The surface covered by this nanobody is a mostly helical patch on an Hpt domain-containing protein from Sharpea, where greasy side chains lie among polar and charged ones. All the structures and binding effects described here were computed, and it would take experiments to confirm them.

The target sequence: MKREDCILHGINYDDGVHRVVDNEELYQHFLKIFPQDPSYYELVNALASKKAEEAFQAAHKLKGVAANLSLDALYKPVCILVEELRRHDLSHIDQSFPPVKKAYVDIVDFITHSS

The starting nanobody: QVQLVESGGGLVQAGGSLRLSCAASGNIYKIKAMGWYRQTPGSQRELVATIVSLAGSSAGNTNYVDSVKGRFTISGDNAKNTVYLQMSSLKPEDTAVYYCNLVQLDYDTGGTYTYWGQGTQVTVSS

Computed backbone of the complex, before any changes:
């Protein structure tokens, strides 16, 4: 994956490499396995079942992974969703979830087709 | 607070095999990468193999430098927080000090923590 292409897809490449002690190859490895992280689909399943606590736990995990991998485009909307779910407030999901889905799908699609 | 204990290095003839082990003890996170780097005098440490865990281990969670693909296999035992490097078809150019590495990510705080073992010598004679 090229640095410039990562940036275009909302991945803060320089911050991500710095977080893993300037080990670019290791950062690339973490990015490649991100689509295998179950947190997003756990979130989708919990929201579909209206299980607010399970949705909060899944969104919190997804936020943590996005923070650790510097997936800024995903991190920002998932932060908003996490704070709503912390309160078990499902009344704004129609506004707060679509940006999370879009960012996730865009990043995963990019990672899956890069090599 | 985290300690890495390496074992399994030594002297071996070209074409031979060795198995390296690295056991991690202390506060080990679920989001982590464990692996092996190697270094010869006068050079930087180079990646050899990594295994990465986000929610558990799978076959797609490993990575290798091109020069060892097909010869080295990294595997993990999550119950023991231990990784292994099975090295086969060894060549003189594999001679180096091999270091165990752990990088773990605290998803609650966003912190990243890196640990190194003391290194184990692998010497491959022709």
């Amino acid at each position: 994956m090229k640095r410039e292409d990562c940036i275009l897809h909302g991945i803060n490449y320089d911050d991500g490499v710095h977080r893993v002690v300037d080990n670019e190859e290791l950062y690339q490895h973490f990015l490649k396995i991100f689509p295998q992280d179950p947190s997003y689909y756990e979130l989708v399943n919990a929201l579909a079942s209206k299980k607010a606590e399970e949705a909060f736990q899944a969104a919190h995990k997804l936020k943590g992974v996005a923070a650790n991998l510097s997936l800024d485009a995903l991190y920002k909307p998932v932060c908003i969703l996490v704070e709503e779910l912390r309160r078990h407030d499902l009344s704004h999901i129609d506004q707060s979830f679509p940006p999370v889905k879009k960012a996730y799908v865009d990043i995963v699609d990019f990672i899956t087709h890069s090599s | 607070q985290v300690q890495l204990v390496e074992s399994g290095g030594g002297l071996v003839q070209a074409g031979g095999s060795l198995r390296l082990s690295c056991a991690a003890s202390g506060n080990i996170y679920k989001i982590k990468a464990m692996g092996w780097y190697r270094q010869t005098p006068g050079s930087q440490r180079e990646l050899v193999a990594t295994i990465v865990s986000l929610a558990g281990s799978s076959a797609g969670n490993t990575n290798y430098v091109d020069s060892v693909k097909g010869r080295f296999t990294i595997s993990g035992d999550n119950a023991k927080n231990t990784v292994y490097l099975q090295m086969s078809s060894l060549k003189p150019e594999d001679t180096a000090v091999y270091y165990c590495n752990l990088v773990q990510l605290d998803y609650d705080t966003g912190g990243t923590y890196t640990y190194w073992g003391q290194g184990t010598q692998v010497t491959v004679s022709s």

Residues are numbered sequentially along each chain, with no antibody numbering scheme. Each round added mutations to the baseline, the best design up to that point. The first baseline was the starting nanobody, which could not be placed on the target with confidence.

Round 1 combined S58D in CDR2 with Y107K/G111V in CDR3. In silico, the variant's affinity declined relative to the baseline. Neither design had a trustworthy binding position, so no contacts could explain the difference, and the mutations were dropped.

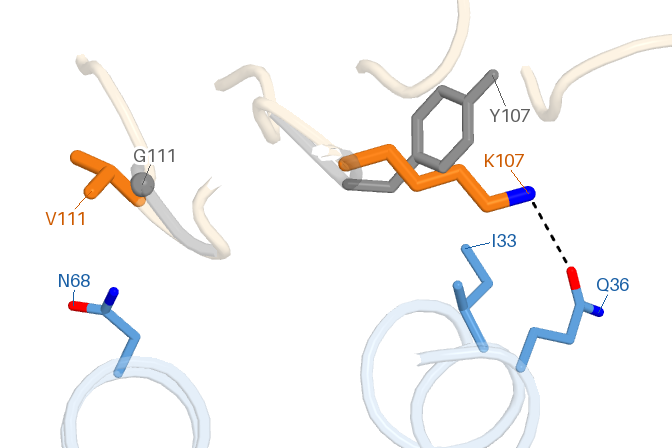
Y107K/G111V with target I33, Q36 and N68, the old binder laid onto the new pose; in close-ups, old side chains are gray, new ones orange and target residues blue. Throughout, dashed lines are the polar contacts of just the one model drawn; a bond that most other predictions lack is treated as absent in the text.

Round 2 made two changes in CDR3, G110Q/T114V, which appeared to boost predicted binding. The nanobody now settled into a credible pose. Q110 rested against target A67 and hydrogen-bonded through its backbone to target R19, while V114 lay against target V21. Replacing glycine may have steadied the loop, and valine suits a greasy neighbor better than threonine does, but neither was tested alone. The pair became the baseline.

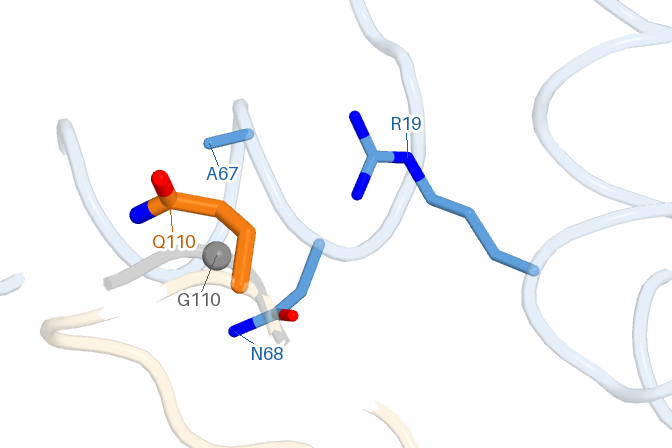
G110Q with target R19, A67 and N68.

Round 3, I31Q/Y107N, was computed to be unfavorable for binding. In the baseline, I31 of CDR1 touched target V65, and Y107 of CDR3 lay across target H60, K61 and G64. With polar amides in both places, the pose became uncertain. The loss of nonpolar surface was a plausible cause, though either mutation could have been responsible.

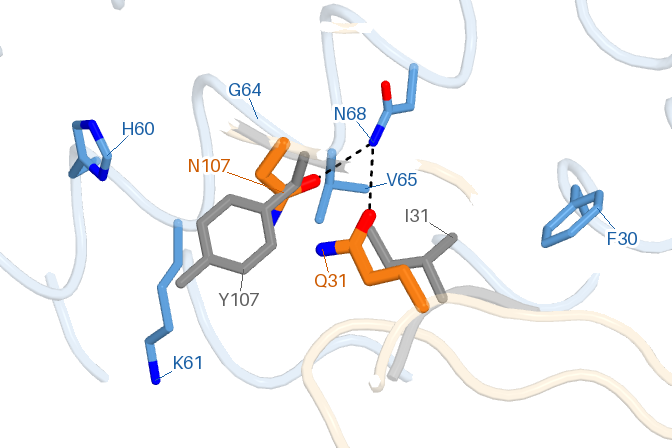
I31Q/Y107N with target F30, H60, K61, G64, V65 and N68.

In round 4, S53L/L105T/T112V greatly decreased the binder's predicted affinity for the target, and no reliable pose remained. S53 in CDR2 had only grazed target F30 and I33. In CDR3, L105 had nestled against target V20, F30 and N68, and T112 had hydrogen-bonded to the backbone of target R19. Threonine offers less greasy surface than leucine, and valine has no hydroxyl for that bond, so there were several suspects.

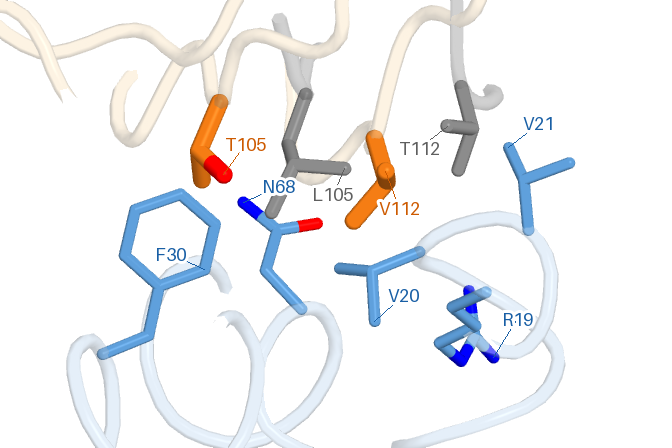
L105T/T112V with target R19, V20, V21, F30 and N68.

Round 5 tried S53N/L105E/Y107G. The predicted consequence was much weaker binding, again without a dependable pose. Glutamate put a charge where the binder's leucine had met target V20 and F30, and glycine removed the ring that had covered target H60, K61 and G64. Both looked costly, but their effects could not be separated from that of S53N.

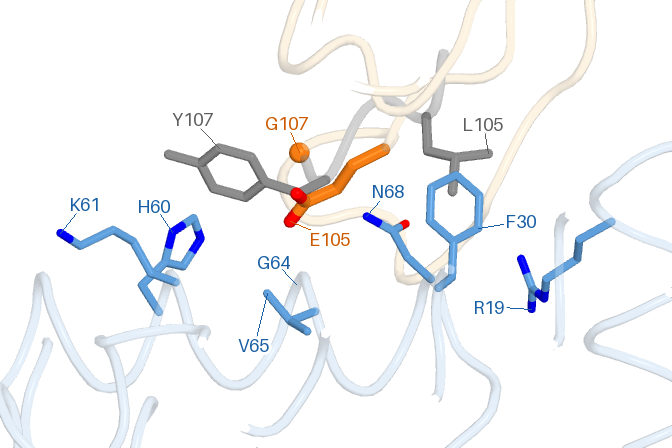
L105E/Y107G with target R19, F30, H60, K61, G64, V65 and N68.

With V52I/L105F/T112S in round 6, modelled affinity fell below the baseline's. The pose survived these gentler changes. I52 in CDR2 kept valine's contacts with target H29, F30 and I33 and added L26. F105 still met target F30 and N68 but traded V20 for R19, and S112 preserved the hydrogen bond to the target's R19 backbone. Elsewhere, binder V103 picked up target V20 and binder L54 lost target F34. No single shift clearly explained the decline, and the baseline stood.

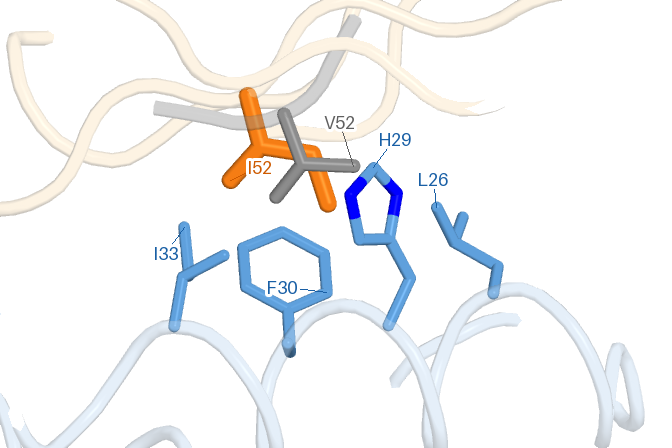
V52I with target L26, H29, F30 and I33.

Round 7 brought S57T/Y107I, which, per the calculations, appeared to improve binding. In CDR2, S57 had made no lasting contact, whereas T57 brushed target Q36 and P38. I107 stayed against target K61 and G64 but gave up H60. A nonaromatic hydrophobic residue could evidently serve there, although the small contact changes did not reveal which mutation helped. Both were carried forward.

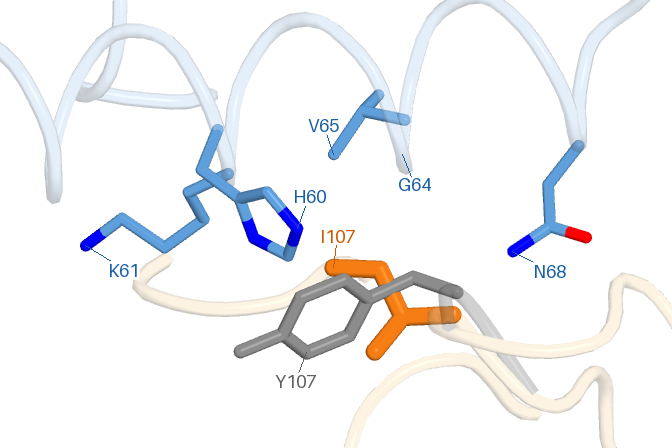
Y107I with target H60, K61, G64, V65 and N68.

Round 8, K32S/S53R/D106G, was predicted to be highly unfavorable for binding. The model could no longer position the nanobody reliably. Binder K32 and S53 had only skimmed the target around F30, while D106 in CDR3 had hydrogen-bonded through its backbone to target N68. Glycine can make that bond too, but might have loosened the loop presenting it, and arginine was a bulky substitute for serine.

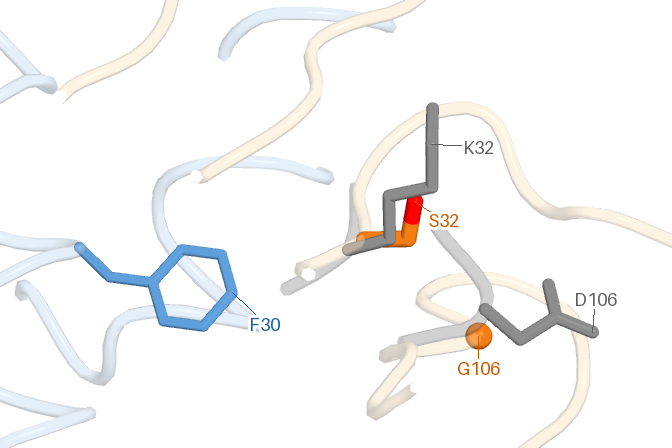
K32S/D106G with target F30, the variant laid onto the earlier design's pose.

In round 9, the single CDR2 mutation L54V sharply lowered the binder's expected affinity. Leucine had reached a hydrophobic cluster formed by target F30, I33, F34 and L69. Valine touched only I33 and D37, and binder L105 also lost target V20. The shorter side chain seemed unable to reach into the cluster, so leucine stayed.

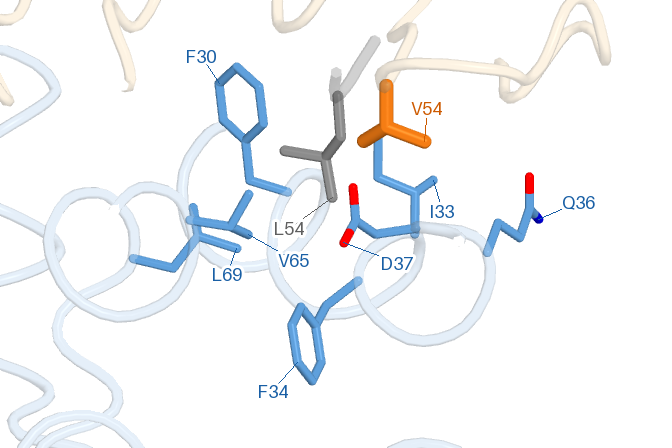
L54V with target F30, I33, F34, Q36, D37, V65 and L69.

Round 10 tested V103L in CDR3, and the computed result was stronger binding. Valine had touched target L26, while the longer leucine spanned both L26 and V20. That extra reach over greasy surface probably outweighed the accompanying losses: binder L105 let go of target V20, T112 stopped pressing on target R19, and T50 lost a hydrogen bond to target H29. V103L joined the baseline.

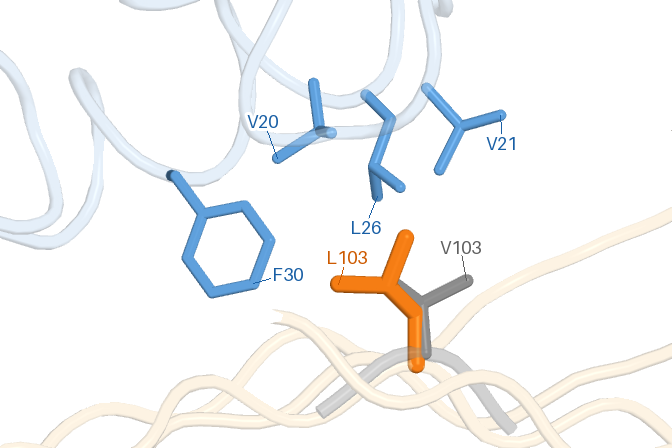
V103L with target V20, V21, L26 and F30.

In round 11, the K32N variant's affinity improved over the baseline in silico. Lysine and asparagine at this CDR1 position both made only glancing contact with target F30, and binder L105 actually lost its contact with that ring. The contacts did not explain the gain, but the mutation was kept.

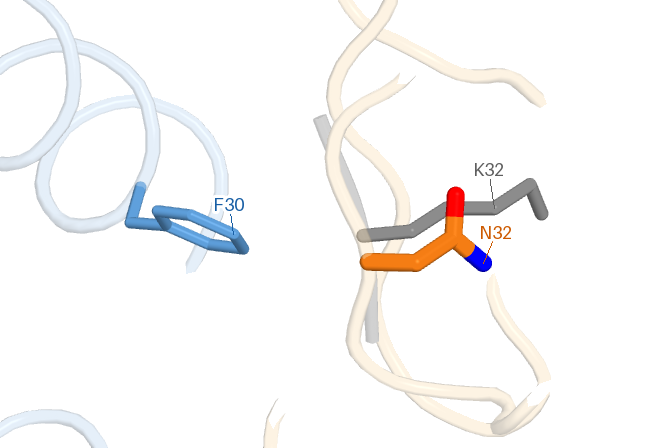
K32N with target F30.

Round 12 tried I31Y, which appeared to compromise modelled binding. Isoleucine had sat against target F30, V65 and N68. Tyrosine left N68, spread onto I33, D37 and L69, and hydrogen-bonded to D37. Binder L103 and L105 gained contact with target F30, but binder L54 lost F30 and F34 and picked up Q36. The larger ring may have crowded leucine out of the cluster, at a cost its own contacts did not repay in this design. I31 stayed.

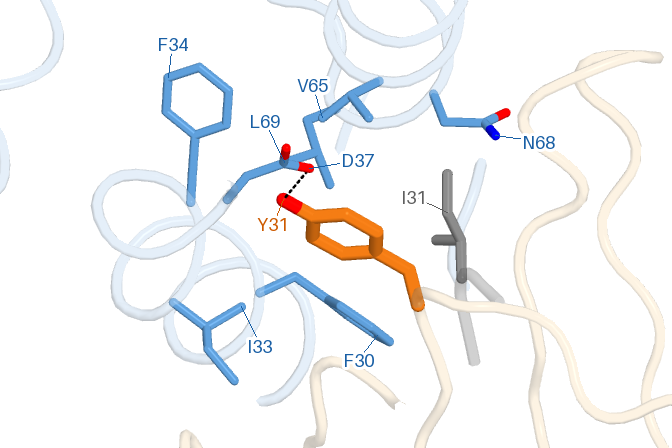
I31Y with target F30, I33, F34, D37, V65, N68 and L69.

Round 13 isolated S53L, which was strongly unfavorable for predicted binding. Although the binder's serine had hardly touched target F30 and I33, replacing it was enough to leave the pose in doubt. This mutation alone might therefore have accounted for round 4. The variants with asparagine and arginine had also fared badly, consistent with a spot that had little room or needed serine to shape CDR2.

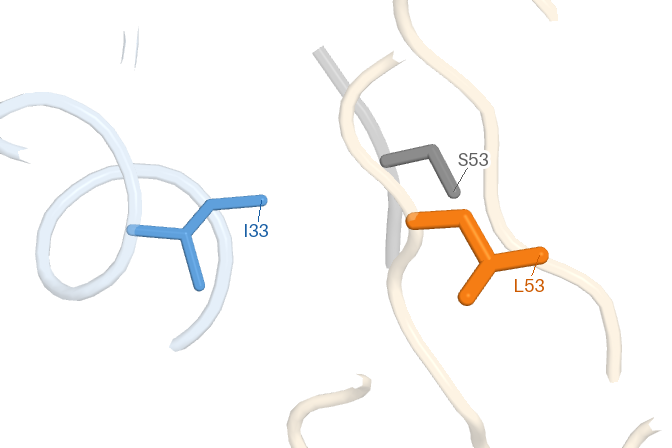
S53L with target I33.

In round 14, L54Y markedly decreased the nanobody's computed affinity. Tyrosine met target I33, D37 and V65 and hydrogen-bonded to D37, but abandoned F30, F34 and L69. Binder I31 lost target V65 and I107 lost target K61, while L103 gained F30 and Q110 and T112 gained contacts with R19. Smaller and larger replacements had now both given up the same hydrophobic partners, suggesting that leucine's shape mattered more than an added hydrogen bond.

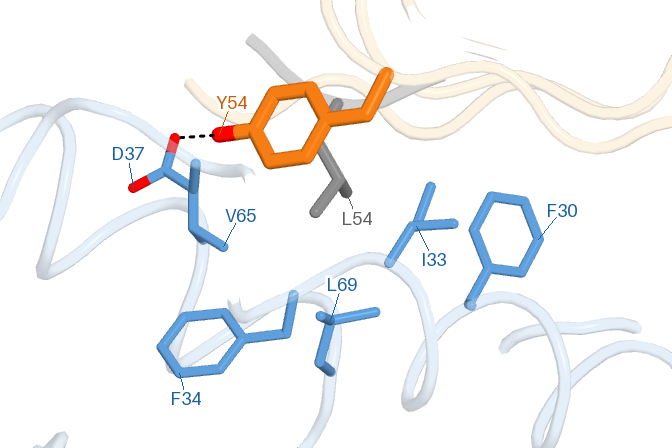
L54Y with target F30, I33, F34, D37, V65 and L69.

Round 15 combined K30G/I31Y/I107Y, and the predicted consequence was strengthened binding. Binder position 30 made no steady contact before or after. Y31 formed the same contacts as in round 12, including the hydrogen bond to target D37. The restored Y107 kept target K61 and G64 and added a backbone hydrogen bond to N68. Binder V52 gained target L26, A59 reached Q36, and framework N61 hydrogen-bonded to H29, while binder A33 and L54 lost target F30 and V52 lost I33.

Since I31Y had been a setback alone, its companions apparently mattered. Glycine might have let CDR1 accommodate the ring, or Y107 might have helped reseat the binder. All three were carried forward.

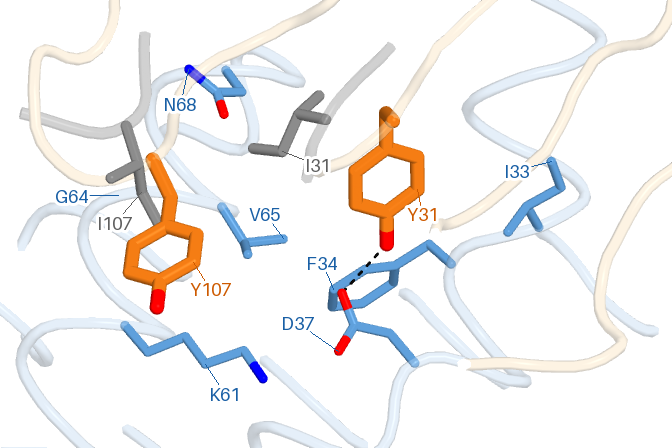
I31Y/I107Y with target I33, F34, D37, K61, G64, V65 and N68.

With Y107F in round 16, affinity in silico was on par with the baseline. Phenylalanine kept the contacts with target K61 and G64 and the backbone bond to N68, while target I33 exchanged binder L54 for V52 as a partner. The tyrosine hydroxyl seemed dispensable, but removing it offered no clear advantage, so Y107 stayed.

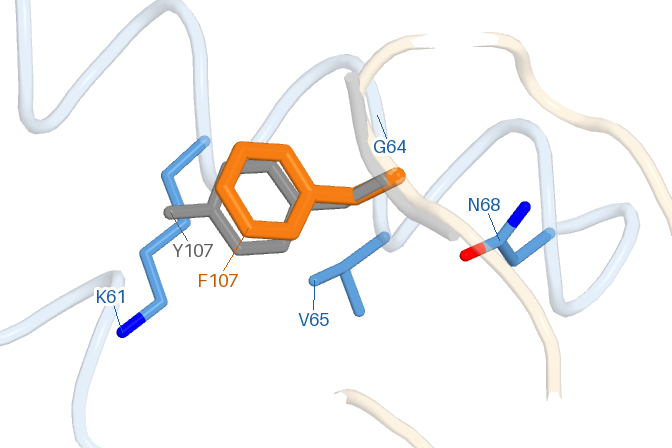
Y107F with target K61, G64, V65 and N68.

The best design overall was thus the one from round 15. It carried K30G/I31Y/K32N/S57T/V103L/G110Q/T114V, had a confidently modelled interface, and was predicted to bind far better than the start.

Its sequence: QVQLVESGGGLVQAGGSLRLSCAASGNIYGYNAMGWYRQTPGSQRELVATIVSLAGTSAGNTNYVDSVKGRFTISGDNAKNTVYLQMSSLKPEDTAVYYCNLLQLDYDTQGTYVYWGQGTQVTVSS

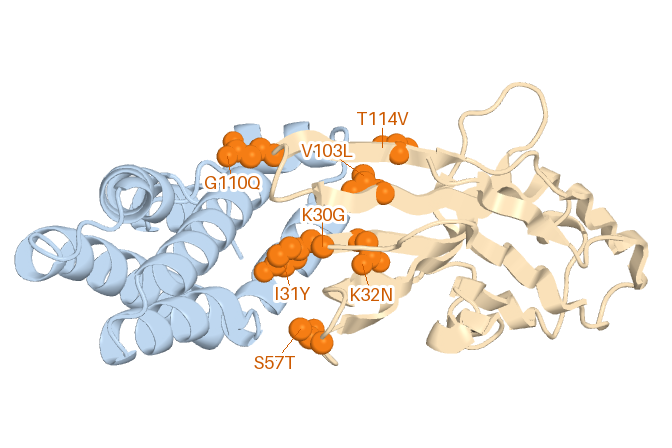
The whole final complex, with the target pale blue, the binder pale orange and side chains that differ from the start as orange spheres.

Against this target, the predictions favor well-fitted hydrophobic coverage of F30 and its neighbors V20, L26, I33, V65 and L69. Binder Y31, V52, L103 and L105 supplied it, with L54 alongside on target I33 and D37. Leucine was preferred to valine at 103 and to both valine and tyrosine at 54, while tyrosine at 31 paid off only together with K30G/I107Y. Over target K61 and G64, binder position 107 appears to suit a sizeable hydrophobic side chain, whether tyrosine, phenylalanine or isoleucine.

Around that core, the predictions favor hydrogen bonds: binder Y31 to target D37, the backbones of D106 and Y107 to N68, Q110 and T112 to R19, and framework Y37 and N61 to N23 and H29, respectively. They argue against enlarging S53 or resizing L54 and, less firmly because those mutations came in groups, against polar or charged replacements at 31, 105 and 107. Extra contacts were no guarantee of better predicted binding, especially when they came at the expense of a neighbor's fit.